# Editing an antibody Fv against a Haloferacaceae metal-binding protein

The target is a metal-binding protein from Haloferacaceae: MKKQELVQFHSLLVLLGQEYIRRGDATRADFEPYRKLGVTPMSLQSSRADHEEAVMTLARTLASLSVSEATRESTVAFD

The starting Fv, with its heavy and light chains each numbered sequentially, is: VH: QITLKESGPTLVKPTQTLTLTCTFSGFSLTDLFRYLSWIRQPPGKALEWLALIAFNDKYSNNPSLKSRLTVTKDTSKNQVVLTMTNMDPVDTATYYCARSEGGGDFDYWGQGTLVTVSS VL: DIQMTQSPSSLSTSVGDRVTITCRASQGIKYQLAWYQQKPGKAPKLLIYEASNLQSGVASRFSGSGSGTDFTFTISSLQPEDVATYFCQQRSGYTITFGQGTKLEIK

Every structure and every rise or fall in binding described here is a computed prediction, unconfirmed by measurement.

## 1. Heavy Leu32Pro

What happens when Leu32Pro puts proline into CDR-H1? The edit is predicted to stabilize the complex, and this mutant becomes the parent sequence, the best so far and the base for further edits.

Leucine lies against target Val14, Tyr34, Thr40 and Pro41. Proline keeps only Val14 and Thr40, along with the backbone hydrogen bond to target Gln18. Meanwhile, target Arg28 gains a salt bridge with heavy Asp31 and contact with heavy Phe33. Proline restricts the backbone, so it may hold the loop in a shape that serves these neighbours.

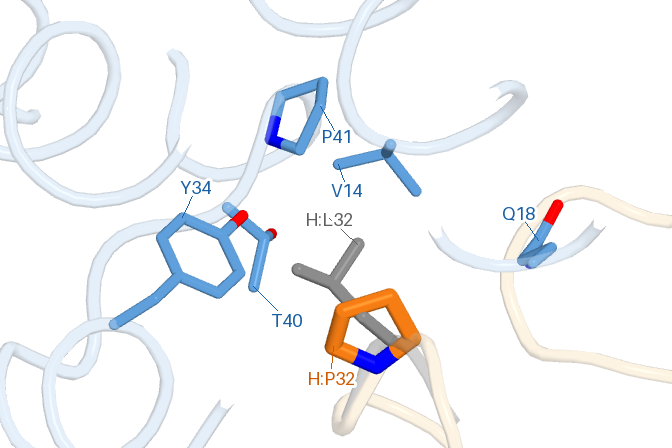
Heavy Leu32Pro, with the old side chain in gray, the new one in orange, and target Val14, Gln18, Tyr34, Thr40 and Pro41 in blue. Here and below, any dashes link polar atoms that lie close in one sampled model; the description keeps to bonds found in a majority of the models.

## 2. Heavy Arg34Tyr

Does removing a positive charge from CDR-H1 with Arg34Tyr matter? Predicted stability stays about the same, so the parent sequence keeps arginine.

That arginine sits near the like-charged target Arg28, whereas tyrosine rests against Arg28 and hydrogen-bonds to it. The exchange looks favorable, and the contacts do not explain why it brings no gain.

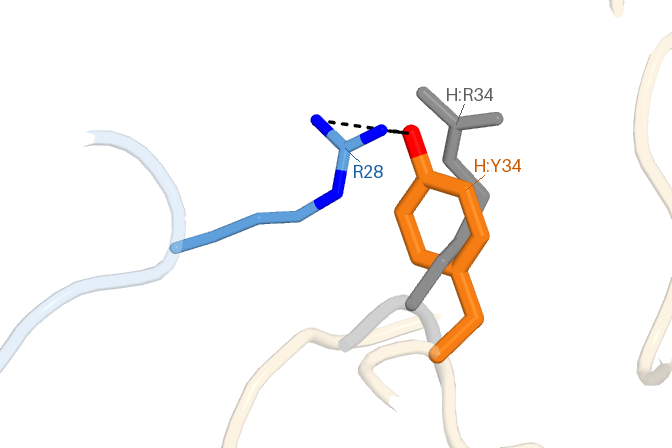
Heavy Arg34Tyr beside target Arg28.

## 3. Heavy Phe33Met

How does Phe33Met, which trades a CDR-H1 ring for a flexible chain, fare? It is predicted to destabilize the complex and is dropped.

Phenylalanine nestles among target Gly17, Gln18, Ile21, Arg28, Phe31, Tyr34 and Arg35, all in helices. Methionine retains only Gly17, Phe31 and Arg35. Both side chains are hydrophobic, which suggests that the ring's broad shape matters.

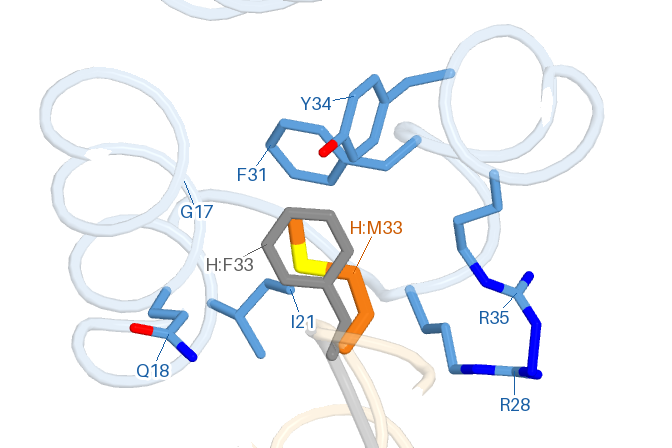
Heavy Phe33Met among target Gly17, Gln18, Ile21, Arg28, Phe31, Tyr34 and Arg35.

## 4. Heavy Phe33Ser

What about a small polar residue there, through Phe33Ser? This too is predicted to destabilize the complex, and phenylalanine stays.

Serine touches only target Gln18, and the binder shifts. Heavy Thr30, Pro32 and Phe55 pick up target Met42, Pro41 and Leu15, respectively, and heavy Arg34 is no longer near target Arg28. However, heavy Asp31 loses its salt bridge to Arg28, and Pro32 its backbone hydrogen bond to Gln18. The scattered gains apparently cannot replace the ring.

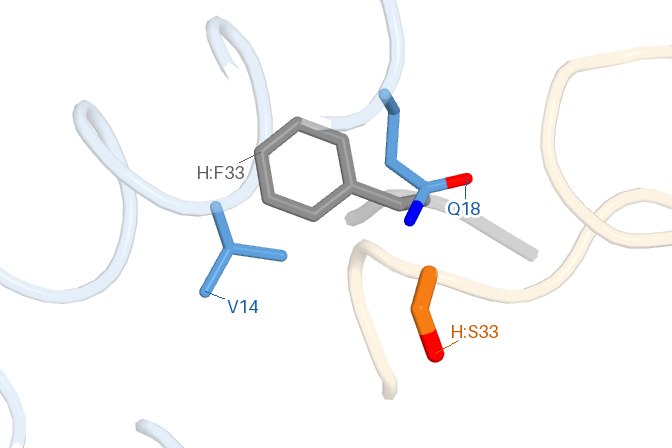
Heavy Phe33Ser with target Val14 and Gln18, the old binder laid onto the new pose.

## 5. Heavy Asp31Lys

What follows when Asp31Lys reverses a charge in CDR-H1? The prediction is a strongly destabilized complex, so the edit is set aside.

Aspartate forms salt bridges with target Arg28 and Arg35. The mutant cannot be placed reliably on the target, leaving its contacts unknown. A plausible cause is repulsion between lysine and those arginines.

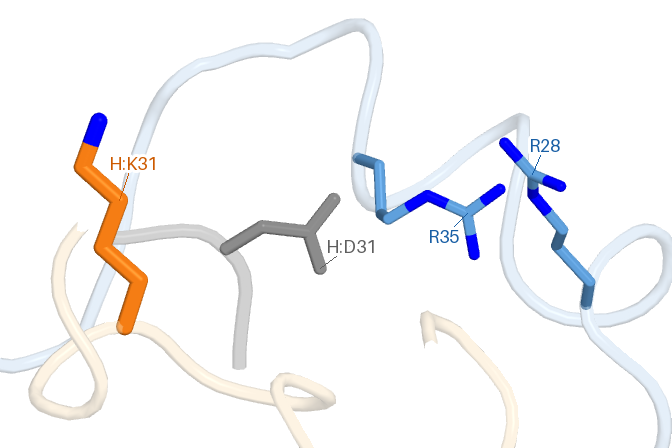
Heavy Asp31Lys with target Arg28 and Arg35.

## 6. Light Gln32Asp

How does CDR-L1 respond to Gln32Asp? The edit is predicted to destabilize the complex severely and is not kept.

Glutamine hydrogen-bonds to the backbone of target Arg22 and lies against target Gly24. No trustworthy arrangement emerges for the mutant. Aspartate is shorter, negative and lacks the amide's hydrogen-bond donor, so it probably makes a poor partner for backbone carbonyls at the end of this helix.

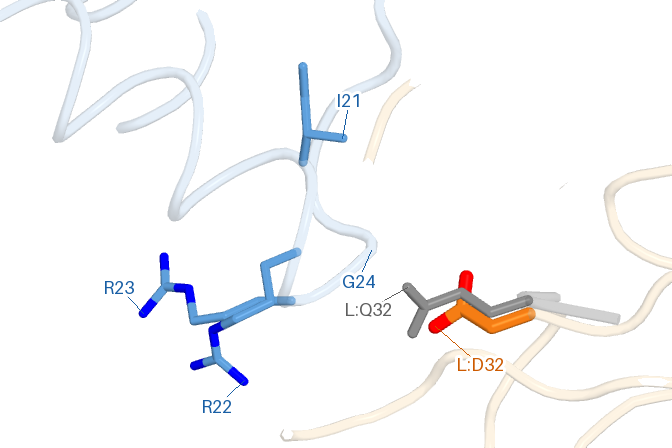
Light Gln32Asp laid onto the earlier design's pose, with target Ile21, Arg22, Arg23 and Gly24.

## 7. Light Glu50Val

What does Glu50Val do in CDR-L2? It leaves predicted stability essentially unchanged, and the parent sequence stands.

Glutamate rests against target Thr27, while valine makes no persistent contact with the target. That contact therefore seems to contribute little.

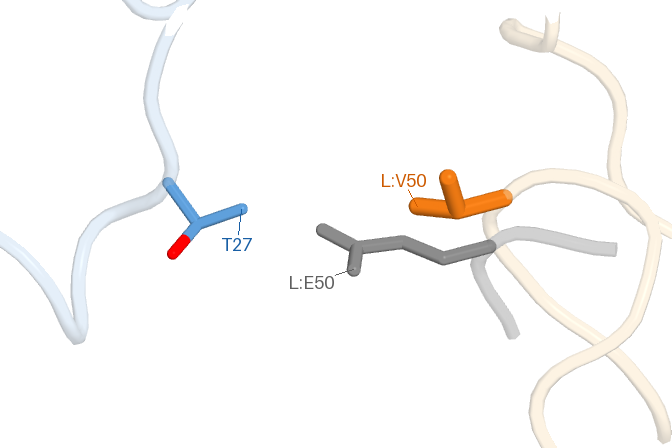
Light Glu50Val with target Thr27.

## 8. Heavy Thr30Ser

Does trimming a methyl group from CDR-H1 with Thr30Ser change anything? The complex is predicted to be about as stable as before, and threonine remains.

Either residue only grazes target Thr40, so the methyl group appears to have little role at the interface.

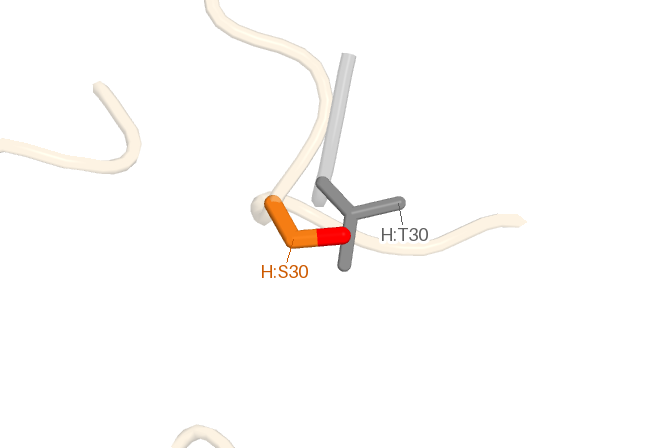
Heavy Thr30Ser, with no target residue close enough to draw.

## 9. Heavy Asp31Gln

What if Asp31Gln makes this CDR-H1 position neutral? Predicted stability holds roughly level, and the parent sequence retains aspartate.

The salt bridges to target Arg28 and Arg35 disappear, and glutamine finds no lasting partner. The backbone hydrogen bond to target Gln18 passes from heavy Pro32 to heavy Phe33, and heavy Phe55 gains contact with target Leu15 and Gln18. Arg28 no longer touches Phe33 or sits near the like-charged heavy Arg34. These adjustments may offset the lost bridges, and they suggest that lysine's problem is chiefly its positive charge.

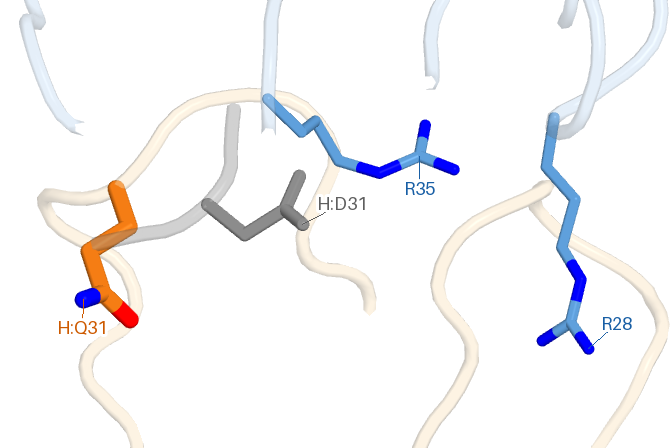
Heavy Asp31Gln with target Arg28 and Arg35.

## 10. Light Tyr94His

How does Tyr94His, a smaller ring in CDR-L3, compare? It is predicted neither to stabilize nor to destabilize the complex appreciably, so tyrosine stays.

Tyrosine leans on target Arg22, which histidine merely brushes. Close packing here seems dispensable in this parent sequence.

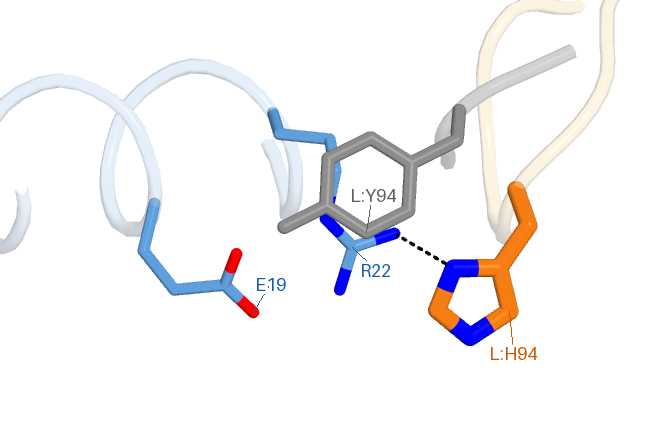
Light Tyr94His with target Glu19 and Arg22.

## 11. Light Lys30Glu

What comes of reversing a CDR-L1 charge with Lys30Glu? A large destabilization is predicted, and the edit is discarded.

Although it lies near target Arg72, lysine hydrogen-bonds to the backbone of target Arg23 and forms a salt bridge with target Asp25. The mutant's placement is too uncertain to assign contacts. Glutamate would presumably give up these bonds and repel Asp25.

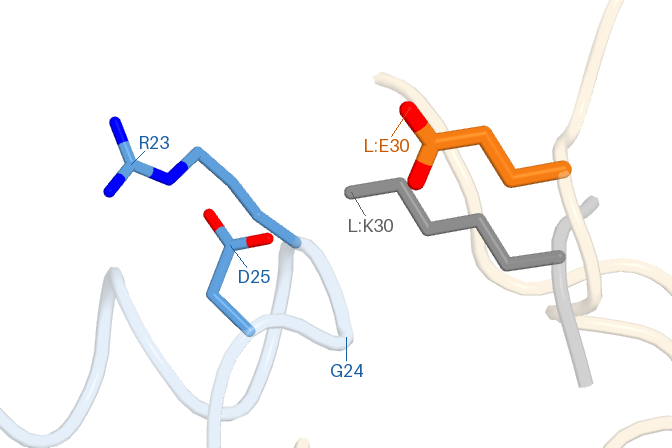
Light Lys30Glu with target Arg23, Gly24 and Asp25.

## 12. Heavy Asn56Asp

What is the effect of Asn56Asp, which turns a CDR-H2 amide into an acid? It is predicted to stabilize the complex and joins heavy Leu32Pro in the parent sequence.

Asparagine hydrogen-bonds to target Gln18, whereas aspartate sits against target Met42 in a loop. This trade does not readily explain the gain. Negative charge might suit the arginine-rich site, but no new salt bridge supports that idea.

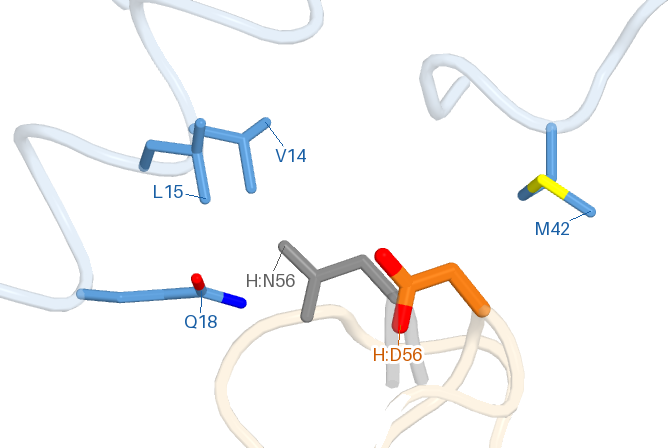
Heavy Asn56Asp with target Val14, Leu15, Gln18 and Met42.

## 13. Heavy Asp56Tyr

And if Asp56Tyr puts a large ring at the same position? The complex is predicted to be destabilized, so aspartate is retained.

Tyrosine gives up target Met42, hydrogen-bonds to target Ser11 and lies against Ser11, Leu15 and Pro41. Heavy Pro32 also loses contact with target Thr40. The extra bulk may disturb the neighbouring loop's fit, or the lost charge may matter. Either way, added contacts need not improve a design.

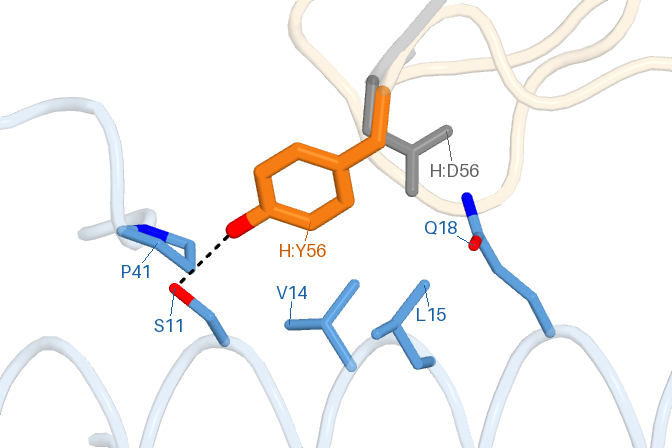
Heavy Asp56Tyr with target Ser11, Val14, Leu15, Gln18 and Pro41, the old binder laid onto the new pose.

## 14. Light Ser92Arg

How does Ser92Arg, a long positive side chain in CDR-L3, fare? The edit is predicted to stabilize the complex and enters the parent sequence.

Serine scarcely reaches target Arg22. Arginine hydrogen-bonds to Arg22 through its own backbone, lies along target Arg23 and bonds to that residue's backbone. Light Tyr94 also gains a hydrogen bond to target Glu19. Arginine's reach and hydrogen-bond donors probably outweigh the cost of approaching other positive residues.

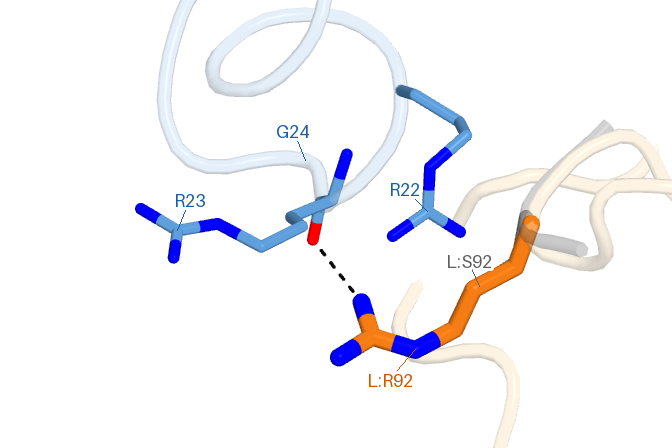
Light Ser92Arg with target Arg22, Arg23 and Gly24.

## 15. Heavy Thr30Ser

What does Thr30Ser in CDR-H1 do in this updated parent sequence? Once again, predicted stability is about the same, and the edit is not carried forward.

Serine, like threonine, only skims target Thr40. Elsewhere, light Tyr31 gains contact with target Gly24 and a hydrogen bond to its backbone, without evident benefit.

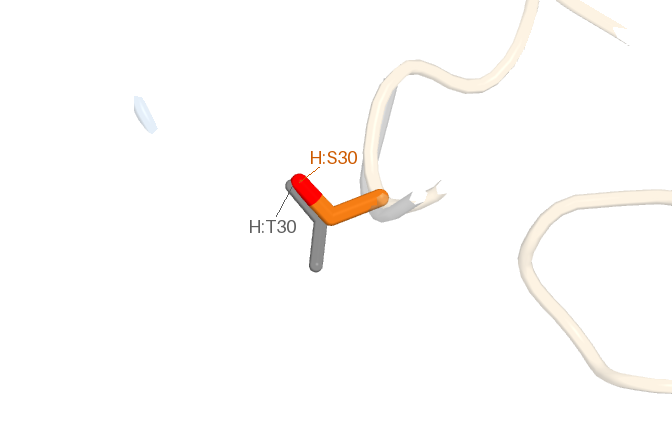
Heavy Thr30Ser, with no target residue near enough to be shown.

## What this target wants from a binder

The best design, heavy Leu32Pro + heavy Asn56Asp + light Ser92Arg, has a confidently modelled interface and is predicted to form a far more stable complex than the starting Fv. Its sequence is: VH: QITLKESGPTLVKPTQTLTLTCTFSGFSLTDPFRYLSWIRQPPGKALEWLALIAFDDKYSNNPSLKSRLTVTKDTSKNQVVLTMTNMDPVDTATYYCARSEGGGDFDYWGQGTLVTVSS VL: DIQMTQSPSSLSTSVGDRVTITCRASQGIKYQLAWYQQKPGKAPKLLIYEASNLQSGVASRFSGSGSGTDFTFTISSLQPEDVATYFCQQRRGYTITFGQGTKLEIK

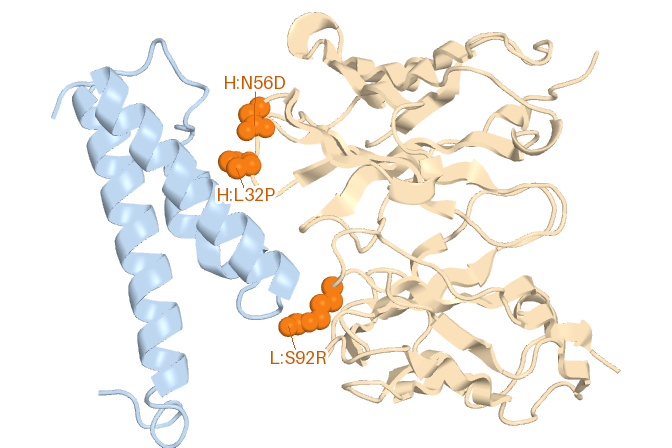
The whole final complex, with the target in pale blue, the binder in pale orange and the side chains that differ from the start as orange spheres.

On the heavy chain, the predictions favor proline at 32 and a phenylalanine ring at 33, set against the target's helices. They prefer aspartate at 56, beside target Met42, to asparagine or tyrosine. Heavy position 31, facing target Arg28 and Arg35, accepts acidic aspartate or neutral glutamine.

On the light chain, they favor long hydrogen-bond donors that reach the backbone of target Arg22 and Arg23. Light Lys30, Gln32 and Arg92 fill this role, with Lys30 also pairing with target Asp25. The edits tried at heavy 30 and 34 and at light 50 and 94 make little predicted difference.

The predictions argue against replacing the ring at heavy 33 with methionine or serine, and most strongly against lysine at heavy 31 or an acidic side chain at light 30 or 32.